Reshaping a minibinder for a Campylobacter PIN-like domain

The starting design is a helical minibinder of 71 residues, and the modelling finds no dependable way to seat it on its target, a PIN-like domain-containing protein from Campylobacter ureolyticus.

Target sequence, possibly one domain of the protein: MSIYLIDIENVNLELFLKSKNFEKTDKFYLVDNSNLKFSMFVLEFFEDIEYKIYHFNSADKNYADKILFTILGSILNRPEYVNDKIYMVSNDIIFEELEYTENLFKKKVINLKFLNSTSKVLVKTNNNENLKIKNIYEKNKFDIKNLSNSYKNNGDFHNALVKKYGMQIGKNIYKFMKDN

Starting binder: SDDEVDDLIFSQLAAQVALYKNNPKVFEAAEKILAEAKRRRDAGGIEEAVKWLFNQIEEVLEEDADERRRQ

All structures and outcomes here come from computer prediction, and none has been measured in an experiment. Each design is compared with the parent sequence, meaning the best one so far. Residues belong to the binder unless assigned to the target.

What does L8W/R68H do, with one change in the first helix and one in the third, where neither old residue has a known partner? The pair is predicted to diminish binding. The binder still finds no settled position, so contacts offer no explanation and neither change can be singled out.

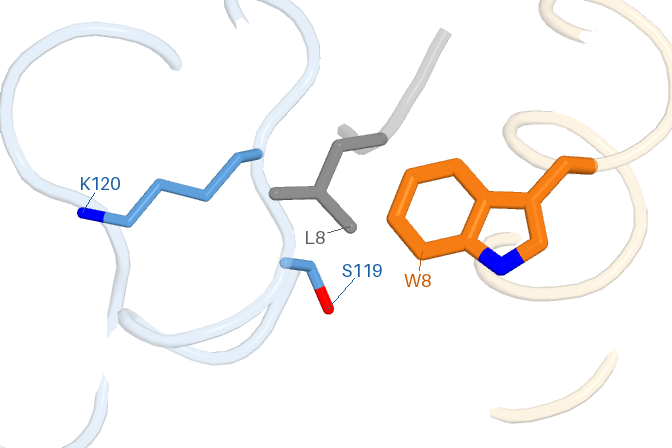
L8W near target S119 and K120, with the old side chain gray, the new one orange and target residues blue. Only one of the repeated predictions is pictured each time, with dashes for its possible hydrogen bonds; the discussion ignores those that don't recur across predictions.

How does L19R fare, putting a positive charge in place of a first-helix leucine with no established contacts? Predicted binding diminishes. The placement remains too uncertain to show why.

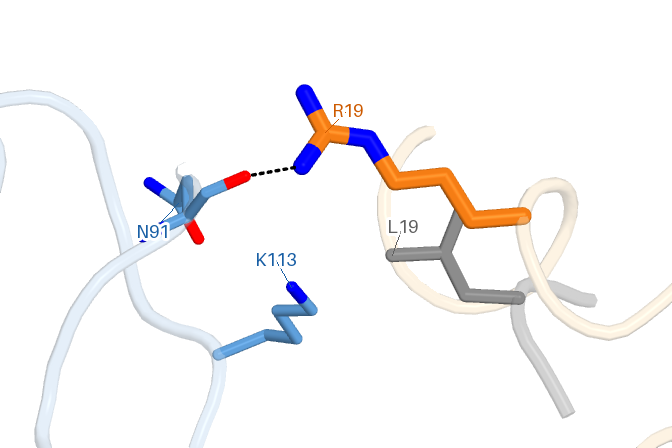
L19R with target N91 and K113.

What about F54M, which trades a rigid third-helix ring, also without known partners, for a flexible chain? This change is predicted to boost binding and joins the parent sequence. The binder now has a credible position, with M54 against target K20 and L112. Methionine may adapt to the leucine and the lysine's hydrocarbon stem more easily than phenylalanine can.

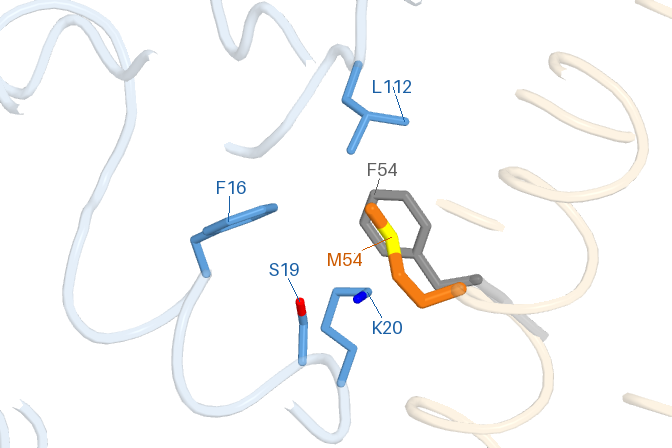
F54M with target F16, S19, K20 and L112.

Q16, in the first helix, grazes target K113. What follows from giving it a negative charge with Q16E? Modelled binding diminishes sharply, and the placement becomes unreliable again. A nearby lysine might seem to invite an acid, but glutamate cannot donate a hydrogen bond as glutamine does, which may matter more.

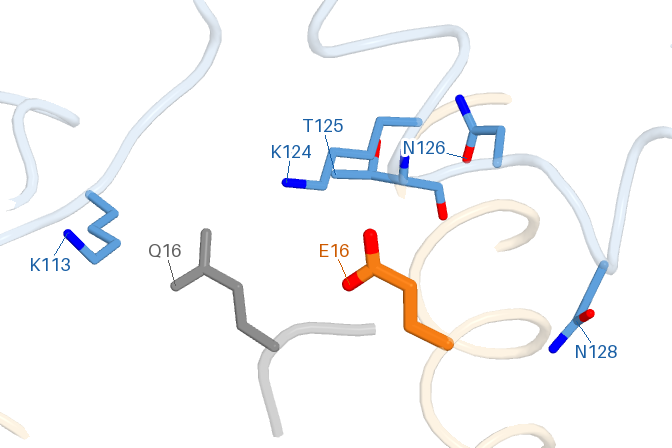
Q16E with target K113 and the nearby K124, T125 and N126.

L8 rests on target L115 and L122, while R69, at the end of the third helix, brushes target E102. What is the effect of L8I/R69H? Together the changes are predicted to boost binding, and both are kept. The binder shifts, I8 retains L115, and H69 lightly meets target E102 and K108. These modest contacts do not explain the gain or reveal which change supplies it.

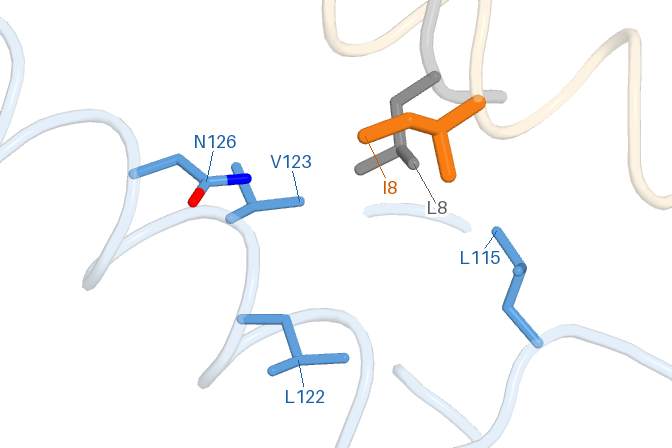
L8I with target L115, L122, V123 and N126.

V5, early in the first helix, makes faint contact with target L15. How does V5E compare? It gives a predicted boost in binding and is carried forward. The binder moves so that E5 and I9 meet target K124, Q12 meets target V121 and Q16 meets target F114. I8 leaves target L115, and I9 leaves target L15 and F114. An acid may suit this lysine-rich surface, though the rearrangement could matter as much.

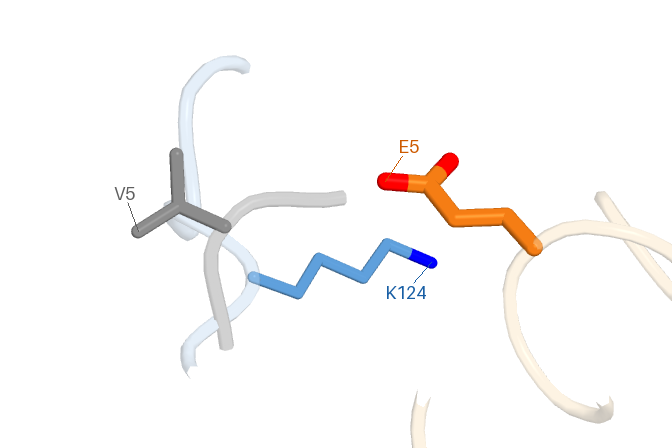
V5E beside target K124.

N55, in the third helix, has no lasting partner. What happens with N55D? Predicted binding is essentially unchanged, so the parent sequence stands. D55 only skims target K20, probably too loosely for its charge to help, and contacts gained elsewhere come with others lost.

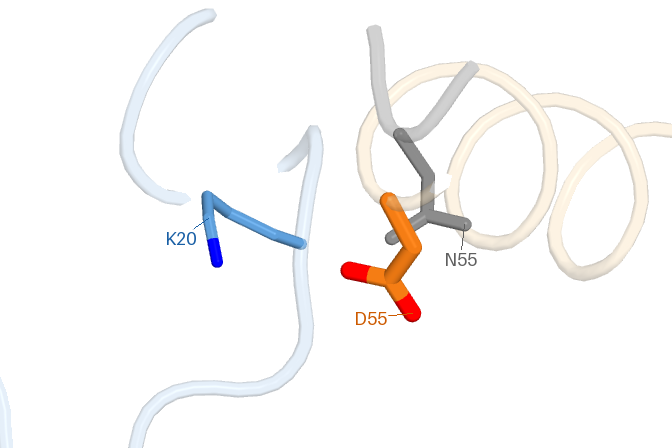
N55D beside target K20.

R68 lies against target E99 and forms a salt bridge with target E102. Where does R68Y lead? The change is expected to diminish binding. Tyrosine keeps the E99 contact but loses the bridge, which suggests that this acidic patch prefers a positive partner.

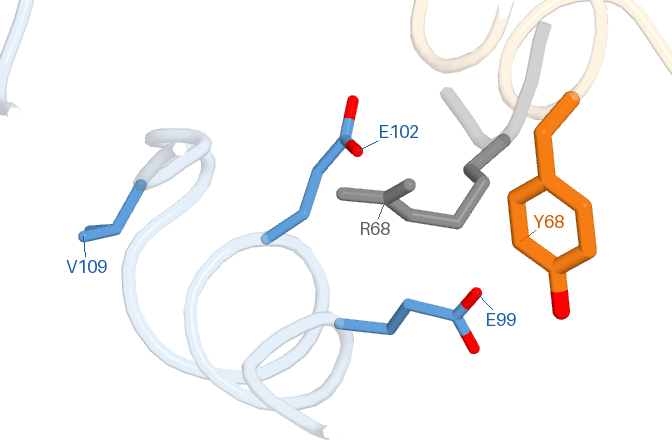
R68Y with target E99, E102 and V109.

L19 now nestles against target K113, F114 and L115. What does L19M/R68Y do, altering that leucine along with the bridging arginine? Computed binding diminishes greatly, and no reliable placement survives. The drop exceeds that of R68Y alone, so L19M probably adds harm, perhaps because leucine's branched shape fits better here or steadies the helix.

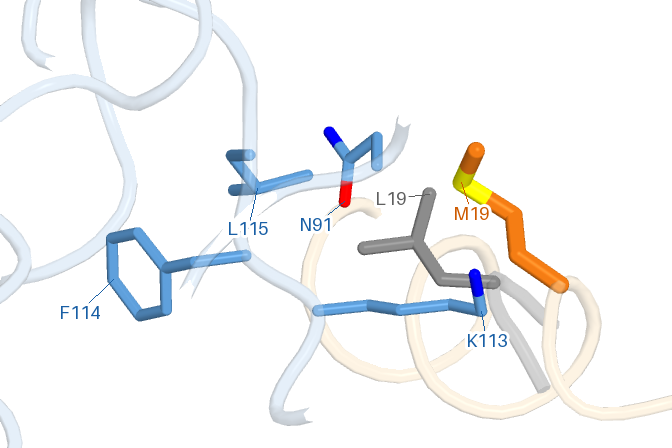
L19M with target N91, K113, F114 and L115.

In the current parent sequence, Q16 hydrogen-bonds to the backbone of target K113 and leans on target F114. What comes of Q16W? It is predicted to diminish binding severely, leaving the binder's position uncertain. The bulky ring probably cannot reproduce the bond made by glutamine's slender amide.

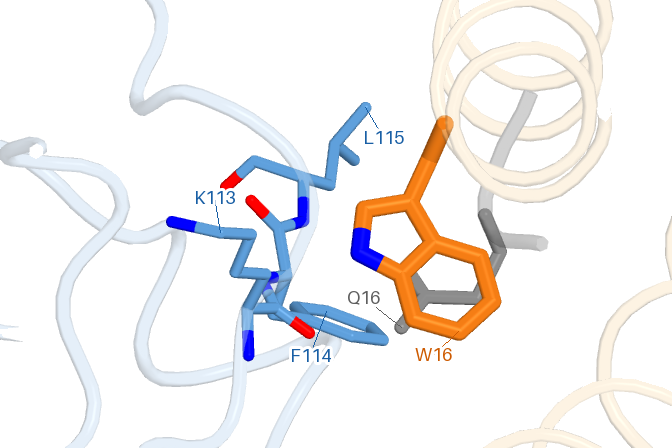
Q16W with target K113, F114 and L115.

E62, in the third helix, forms a salt bridge with target K85, hydrogen-bonds to target Y87 and touches target I110. How does E62Y perform? Modelled binding stays about level, and the change is not kept. The binder shifts, and Y62 spreads over target K85, Y87, K108 and I110. Broader packing may make up for the lost polar bonds.

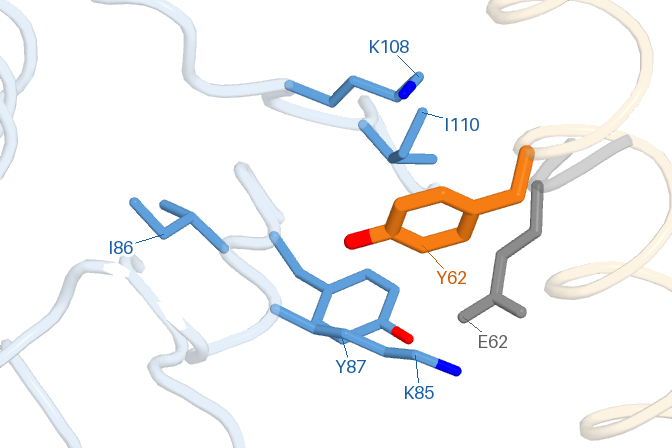
E62Y with target K85, Y87, K108 and I110.

What is the result of Q16A/N22P, which changes both the glutamine bonded to the target backbone and a first-helix asparagine that just reaches target E96? Binding is predicted to diminish steeply, with no trustworthy placement. Alanine cannot make the side-chain hydrogen bond, in keeping with the other changes at position 16, but proline may also disturb the helix.

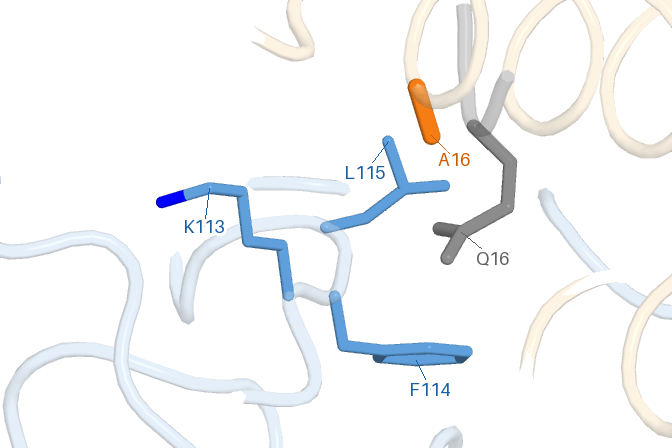
Q16A with target K113, F114 and L115.

D6, in the first helix, forms a salt bridge with target K124, as R68 does with target E102. What if D6W/R68W makes both aromatic? The prediction is greatly diminished binding. The binder shifts, W6 lands on target K18, and W68 has no stable partner. Losing both bridges is a plausible cause, though their shares cannot be separated.

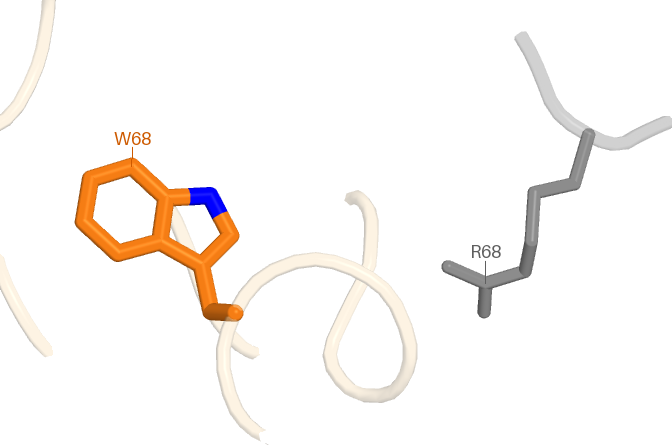
R68W, with no target residue close enough to be drawn.

Q12, in the first helix, sits against target V121. How does the hydrophobic change Q12L turn out? It is predicted to diminish binding markedly, and the binder loses its defined position. The contacts do not explain this, since leucine would seem a natural neighbor for valine.

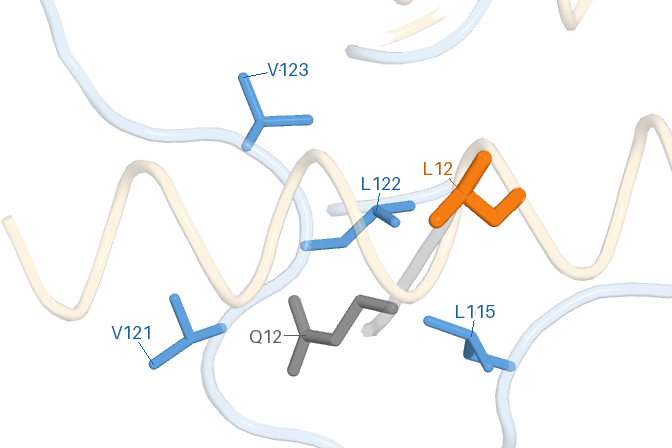
Q12L with target L115, V121, L122 and V123.

E58, in the third helix, forms a salt bridge with target K20 and both touches and hydrogen-bonds to target Y87. What does E58I bring? It boosts predicted binding and enters the parent sequence. I58 fits against target K20, Y87 and L112, suggesting that hydrophobic cover is worth more here than the polar bonds. The binder also shifts, bringing S1 to target K18 and E5 to target L15, while I9, Q12 and Q16 give up target K124, V121 and F114, respectively.

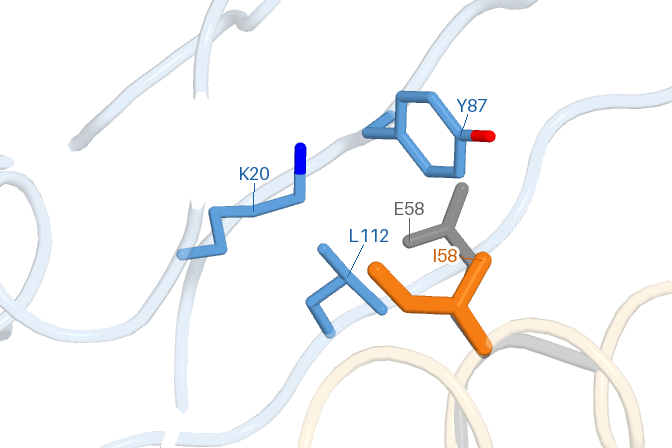
E58I with target K20, Y87 and L112.

V50, in the third helix, contacts target S19, and E62 still bonds to target K85 and Y87. What does V50A/E62Q do? Predicted binding diminishes heavily, and the placement is no longer reliable. Alanine offers less surface, and glutamine removes the charge without adding tyrosine's broad ring. Either or both could be responsible.

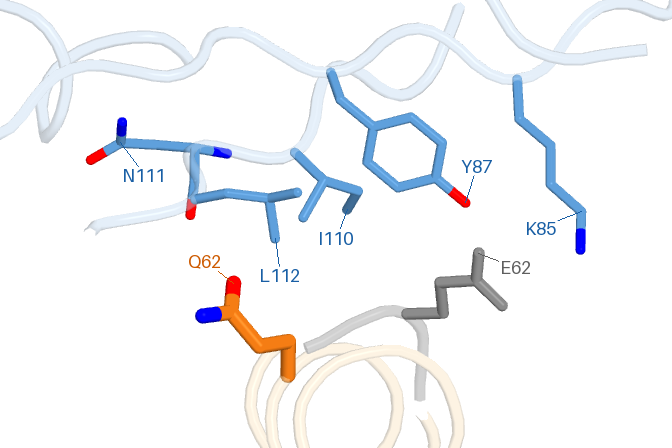
E62Q with target K85, Y87, I110, N111 and L112.

The best design overall carries V5E/L8I/F54M/E58I/R69H. It has a confidently modelled interface and is predicted to bind far better than the starting design.

Its sequence: SDDEEDDIIFSQLAAQVALYKNNPKVFEAAEKILAEAKRRRDAGGIEEAVKWLMNQIIEVLEEDADERHRQ

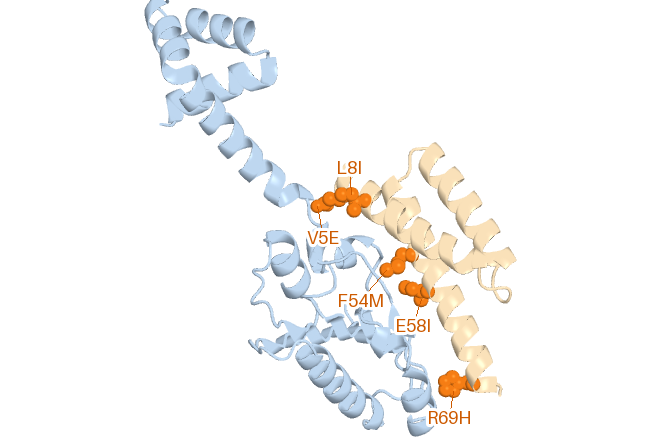
The final complex, with the target pale blue, the binder pale orange and side chains that differ from the start as orange spheres.

The predictions favor a hydrophobic center in the third helix, with flexible M54 against target F16, S19 and K20, branched I58 against target K20, Y87 and L112, and V50 and L61 on either side. In the first helix, I8, I9, Q12 and L13 together cover target F114 and L115, while glutamine at position 16 bonds to the backbone of target K113.

Around this center, the favored charges complement the target: R68 pairs with target E102, D66 with target K108, and E5 with target K18, despite the nearby target E14. Position 62 accepts either glutamate, bonded to target K85 and Y87, or a broadly packing tyrosine. The predictions argue against replacing Q16 or L19, putting leucine at position 12, or exchanging R68 for an aromatic residue.